Side-chain swaps in a minibinder against a putative pre-16S rRNA nuclease

The target was the putative pre-16S rRNA nuclease of Burkholderia mallei. The site lay across a few strands, their neighbouring loops and part of a helix, a surface that mixes small hydrophobic and polar side chains with charged ones.

Target sequence: MSAALSRDATLLAFDYGEKRIGVAVGNLLTRTARALVIVRNLNREHRFKAVGELIAEWKPDALVVGLPLHPDGAPHEMTQRAMRFGNQLNGRFNLPVSWVDERYSSVEARAGLRARGDAADRVDAEAARVILQQYLDGLPDHHEFN

The starting binder, 68 residues long: MRRRRRKRRALRTPFRLFFPGADRREELRIVGLLARYPTFRGVRRRLRFDPEFLRAAERVFDAYKRLQ

Backbone model:
Amino acid sequence: MSAALSRDATLLAFDYGEKRIGVAVGNLLTRTARALVIVRNLNREHRFKAVGELIAEWKPDALVVGLPLHPDGAPHEMTQRAMRFGNQLNGRFNLPVSWVDERYSSVEARAGLRARGDAADRVDAEAARVILQQYLDGLPDHHEFN
Amino acid sequence: MRRRRRKRRALRTPFRLFFPGADRREELRIVGLLARYPTFRGVRRRLRFDPEFLRAAERVFDAYKRLQ
Repeated sequence: MSAALSRDATLLAFDYGEKRIGVAVGNLLTRTARALVIVRNLNREHRFKAVGELIAEWKPDALVVGLPLHPDGAPHEMTQRAMRFGNQLNGRFNLPVSWVDERYSSVEARAGLRARGDAADRVDAEAARVILQQYLDGLPDHHEFN
Repeated sequence: MRRRRRKRRALRTPFRLFFPGADRREELRIVGLLARYPTFRGVRRRLRFDPEFLRAAERVFDAYKRLQ
């Protein structure tokens, strides 16, 4: 079941990793995503406090979580962790969560960051942007908003 | 009148996406210009900024017009 989103809905997207969580923000009106920040994944309390502050600031209408899969679509260890993270977002913040297949997002982000000294943080935030942009590009244009 | 207020609220996230360093006064000024002019050319003449800023402003203007 897909929730109907307003034509000006705000979205936060997450690229869940063991050490860092990439975050992006986007909007249905512009259908554009922007890399925002990383959240350090130190422990449960720290990560959800930081996510809660972002939710309070941006007031998203829905959340998006990348689903890391092997290139052939098979789940791997991080798949279950990302799914748990998304379920916890839904339960803690009472916001709908959609999952996006991220098989190509990390490769795309890394290819663009080879010349930078802070590449790891930018890779994670850029991966979240790619995830959110992929989600936005897959939504119907003219049937839900017109 | 109330229509303009709702449209300005809807532009808050698009504005913050493209103008992250702008303060509240600048946001209200630019959104006010977007509401006043029928084409982006009129808005551009009031915004004397670099080309990247103007491209961002045009994206927000296009979003505003989609709310019409």

The starting design had no convincing placement on the target. All structures and binding effects here were inferred by computation, not observed in experiments.

Trial 1. L17I/E27R put a beta-branched side chain in the binder's first helix and reversed a charge in its second. With the start unplaced, neither old residue had assignable contacts. Relative to the running best, L17I/E27R probably bound just as poorly. It too lacked a reliable pose, so there was no interface to interpret, and the starting design was retained.

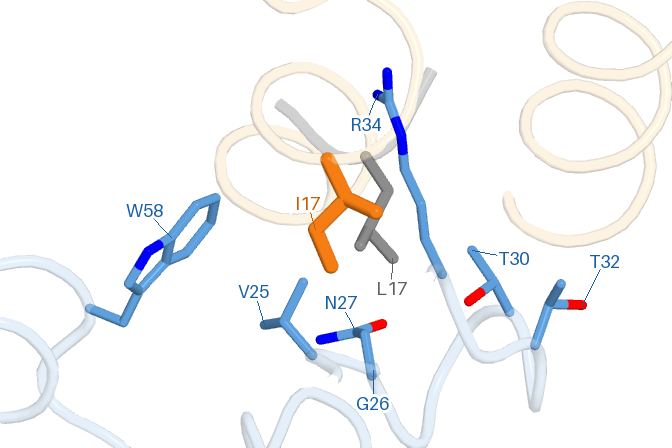
L17I near target Val25, Gly26, Asn27 and Arg34, with the old side chain gray, the new one orange and the target's residues blue. Each close-up shows one of several predicted models, with close polar atoms joined by dashes; the text follows the consensus of the predictions, so the two can differ.

Trial 2. A10T/L17I/V60I combined the same isoleucine with a threonine in the first helix and a slightly larger side chain in the fourth. Again, the old residues had no known partners. The combination was expected to leave binding as it was. No dependable pose emerged, and the start remained the running best.

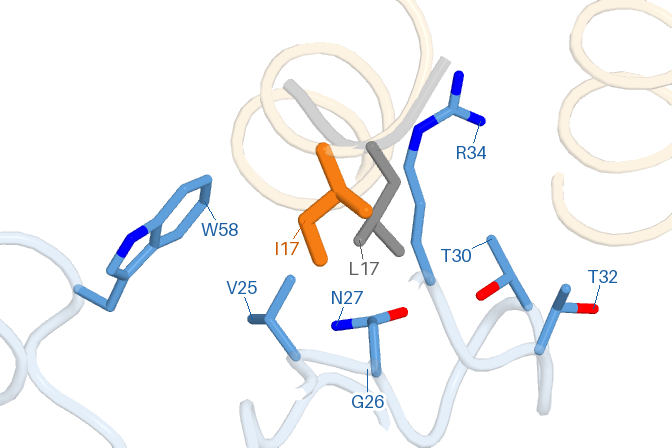
L17I with target Val25, Gly26, Asn27, Thr30, Thr32, Arg34 and Trp58.

Trial 3. K7D/A10T/L17I confined its swaps to the first helix, at positions still without defined contacts. In the models, this variant behaved as an improved binder, and it became the running best. The binder now had a definite position. Its Thr10 hydrogen-bonded to target Asp8 and rested against it, while its Ile17 lay over target Val25, Gly26 and Asn27 and made a backbone hydrogen bond to target Arg34. A glycine leaves a strand's surface open, which could suit a compact hydrophobic neighbour. Binder Asp7 found no consistent partner, although it may have helped by tempering a very basic helix. The comparison with trial 2 points toward K7D, but that variant also carried V60I, so the credit cannot be cleanly assigned.

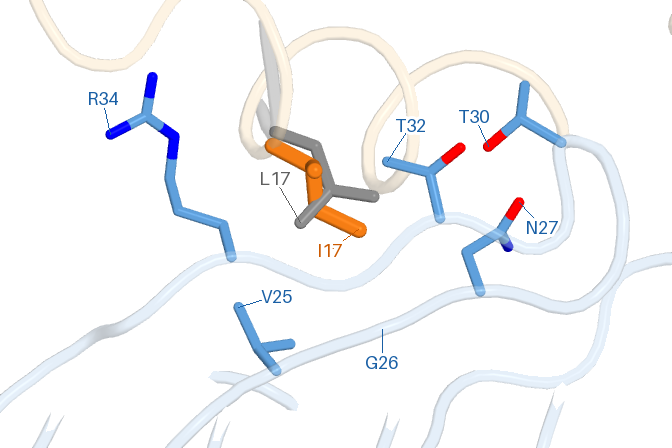
L17I with target Val25, Gly26, Asn27, Thr30, Thr32 and Arg34.

Trial 4. I17Y/R59Y/A63L altered both helices that faced the target. Binder Ile17 had covered target Val25 to Asn27, Arg59 had hydrogen-bonded to target Thr32 and the backbone of Thr30, and Ala63 had sat against target Leu29. With these swaps, the binder was predicted to hold the target far less avidly, and they were dropped. The pose was no longer trustworthy. Extra bulk at 17 or 63 could have pushed the surfaces apart, and tyrosine at 59 may have lacked arginine's flexible reach, but these explanations could not be separated.

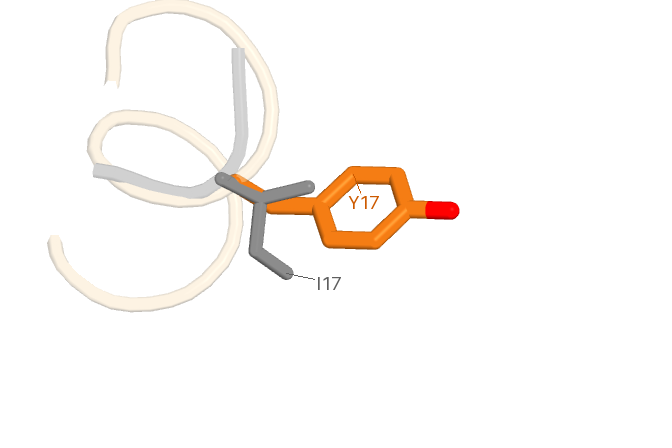
I17Y, with the old binder laid onto the new pose and no target residue near enough to draw.

Trial 5. R16L replaced a first-helix arginine that formed a salt bridge with target Glu57 and leaned on Trp58. In silico, the variant's affinity declined sharply relative to the running best, so Arg16 stayed. This swap alone left the binder without a credible placement. Arginine can lay its long side chain along an aromatic ring while pairing with a carboxylate, and the shorter, neutral leucine presumably could not fill that double role.

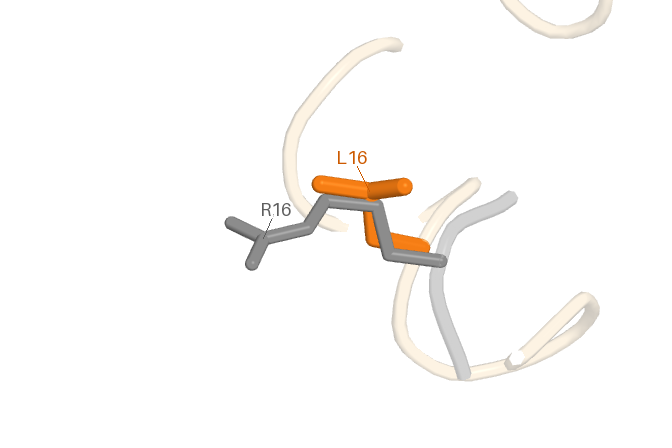
R16L, with the old binder superposed on the new pose and no target residue within drawing distance.

Trial 6. P14L/V60I changed a first-helix proline that touched target Asn27 and Leu29, and a fourth-helix valine that only grazed target Thr30. Relative to the running best, P14L/V60I was predicted to bind better, and both swaps were carried forward. Leu14 lay against target Asn27 and Thr30, whereas Ile60 had no persistent target contact. Binder Arg6 gained a hydrogen bond to target Ser6 and a salt bridge with Asp8, while binder Thr13 and Ile17 lost their packing against target Asn27. Removing proline restores a backbone NH and may have made the helix more regular, though a contribution from Ile60 cannot be excluded.

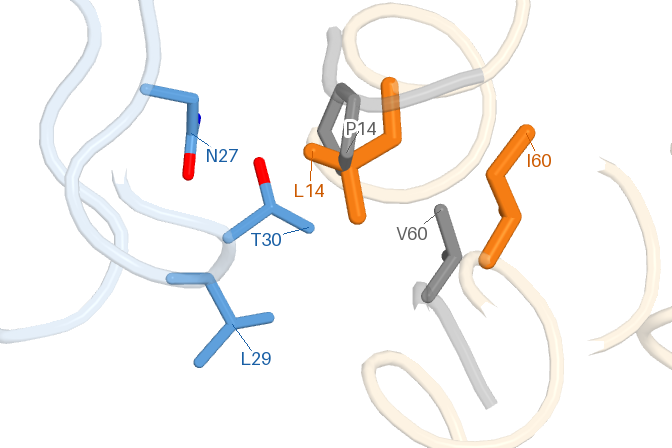
P14L and V60I with target Asn27, Leu29 and Thr30.

Trial 7. P20D/L67Q replaced a loop proline resting on target Arg34 and a fourth-helix leucine lying against target Arg7 and Leu29. The pair was expected to weaken binding greatly and was not kept. No reliable pose remained. Although an aspartate near an arginine might suggest a salt bridge, the swap could have loosened a loop that proline held in shape. Glutamine may also have been too polar for target Leu29, and either change could have been responsible.

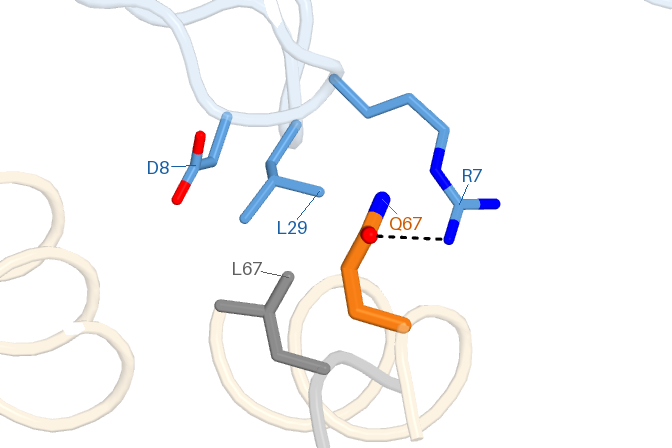
L67Q with target Arg7, Asp8 and Leu29.

Trial 8. R16F/L67F put aromatic rings where the arginine had met target Glu57 and Trp58, and the leucine target Arg7 and Leu29. The modelled variant behaved as a compromised binder, leaving the running best unchanged. Phe16 spread over target Val25, Arg34, Leu36 and Trp58, and Phe67 touched target Leu29 and His142. The first helix traded partners: its Arg9 engaged target Asp61 and the Lys59 backbone, and its Arg12 the Glu57 backbone, while its Arg6 released target Ser6 and Asp8, and its Thr13 left target Thr10. Taken with R16L, this suggested that hydrophobic packing at 16 did not repay the loss of the salt bridge, although Phe67 may have shared the blame.

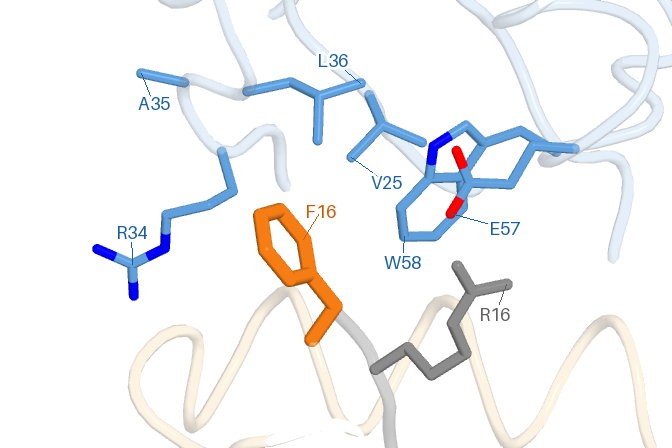
R16F with target Val25, Arg34, Leu36, Glu57 and Trp58.

Trial 9. F15A removed a first-helix ring that had no regular contact with the target. With F15A, the binder was predicted to bind much less avidly, and Phe15 was kept. The variant could not be placed with confidence. Interface contacts did not explain this, but the ring may have supported the binder's own fold.

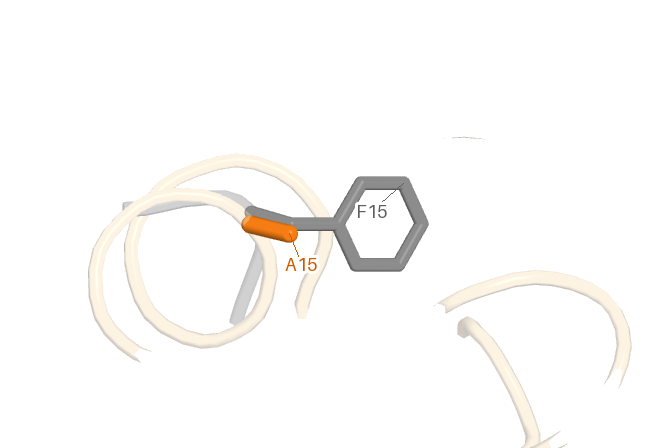
F15A, with no target residue close enough to be drawn.

Trial 10. F18A trimmed a first-helix ring that lay across target Thr30 and Thr32. In silico, affinity fell far below that of the running best, and the swap was discarded. Again the pose became uncertain. Threonines offer methyl groups as well as hydroxyls, and alanine was probably too small to cover the surface that this pair presented.

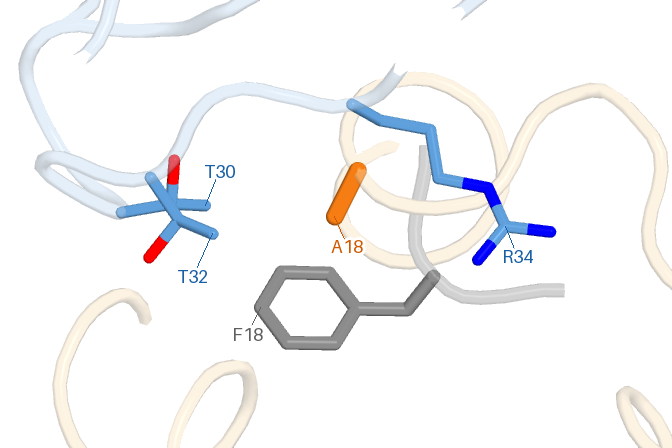
F18A with target Thr30, Thr32 and Arg34.

Trial 11. F18S/R25S/L28E exchanged that same ring over target Thr30 and Thr32, along with two second-helix residues that had no lasting target contacts. Relative to the running best, the variant was predicted to bind far worse, and it was set aside. A pose survived, but none of the new side chains held on to the target. Binder Arg9 met target Lys59, and binder Arg5 came close to that same positive charge. Meanwhile binder Arg6 and Ile17 lost their hydrogen bonds to target Ser6 and Arg34, respectively, and binder Thr10 stopped packing against target Asp8. As with alanine, a small residue at 18 was a likely cause, though the other swaps could have disturbed the fold.

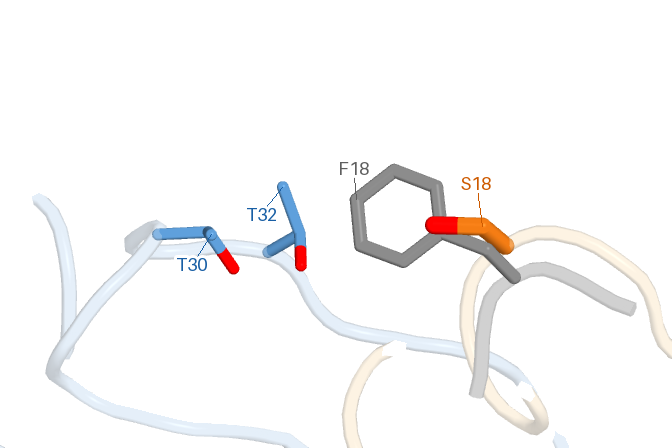
F18S with target Thr30 and Thr32.

Trial 12. R4A removed an arginine near the binder's N terminus that had no stable partner on the target. R4A was expected to improve binding, and it joined the running best. Ala4 made no sustained contact either, so the interface offered no direct explanation. Alanine favors helices, and thinning a crowded run of positive charges may have steadied this one.

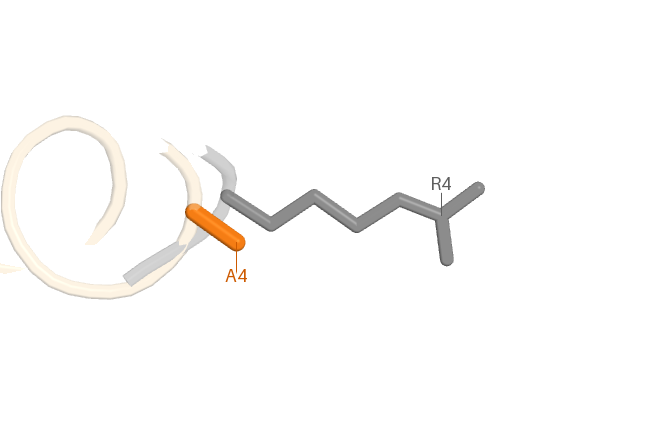
R4A, with no target residue near enough to show.

Trial 13. L14A/I17L/L33F shortened the leucine on target Asn27 and Thr30, moved the branch point of the isoleucine that by now again spanned target Val25 to Asn27, and enlarged a second-helix residue with no regular target contact. Computationally, the variant behaved as a severely compromised binder and was not adopted. It had no convincing pose. Lost packing at 14 and an altered shape at 17 were plausible causes, but neither was separated from the swap at 33.

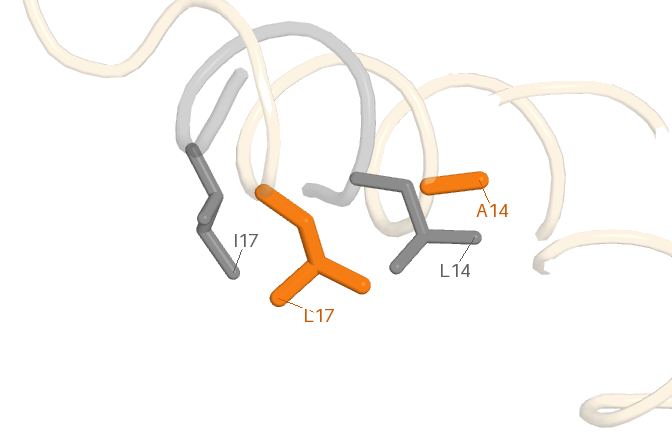
I17L and L14A, with the old binder laid onto the new pose and no target residue close enough to draw.

Trial 14. G32A added a methyl group to a second-helix glycine that did not consistently touch the target. With G32A, the binder was predicted to engage the target far less avidly, so glycine stayed. Ala32 also lacked a target partner, but contacts at the N terminus shifted. Binder Met1, Arg2 and Ala4 met target Phe145, Ser6 and Arg7, respectively, while binder Arg6 lost its hydrogen bond to target Ser6 and its salt bridges with Asp8 and Asp61. The effect seemed indirect, perhaps arising from tight packing between the binder's helices.

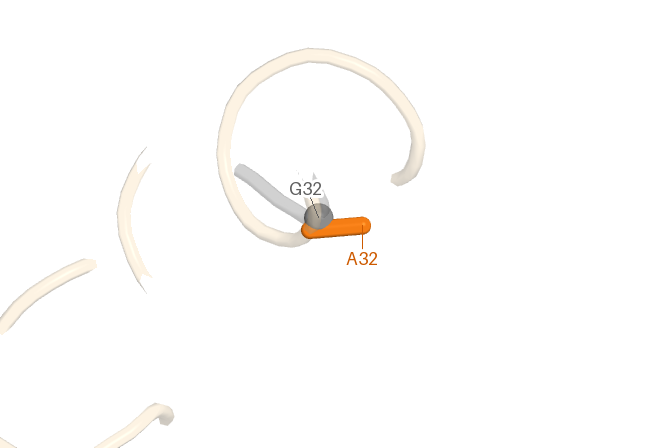
G32A, with no target residue within drawing distance.

The best design overall came from trial 12 and carried R4A/K7D/A10T/P14L/L17I/V60I. It was predicted to bind far better than the start, with moderate confidence in its modelled interface.

Final sequence: MRRARRDRRTLRTLFRIFFPGADRREELRIVGLLARYPTFRGVRRRLRFDPEFLRAAERIFDAYKRLQ

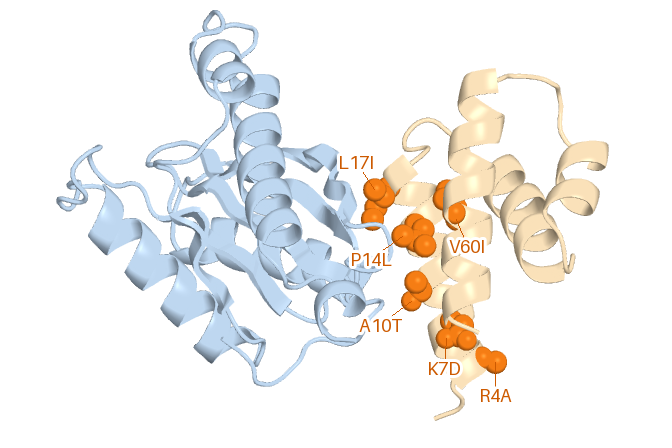
The whole final complex, with the target pale blue, the binder pale orange and the side chains that differ from the start as orange spheres.

For this target, the predictions favored a first helix with a hydrophobic patch flanked by polar anchors. In the patch, binder Leu14, Ile17 and Phe18 covered target Val25 to Asn27, Thr30 and Thr32, with a large side chain preferred at 18, while binder Thr13 lay against target Thr10 and Trp58. Around it, arginines suited the target's acidic residues, Arg6 at Asp8 and Asp61 and Arg16 at Glu57 beside Trp58, and binder Thr10 hydrogen-bonded to target Asp8. Binder Pro20 rested on target Arg34, and the fourth helix supplied Arg59 for hydrogen bonds to target Thr30 and Thr32, with nonpolar Ala63 and Leu67 against target Leu29.

The predictions argued against hydrophobic replacements for binder Arg16, small residues at 18, and alanine at 15 or 32, even though those last two positions had no steady hold on the target. They favored a less basic N terminus, though binder Asp7 ended up near the like charge of target Asp8 and need not be the best choice there.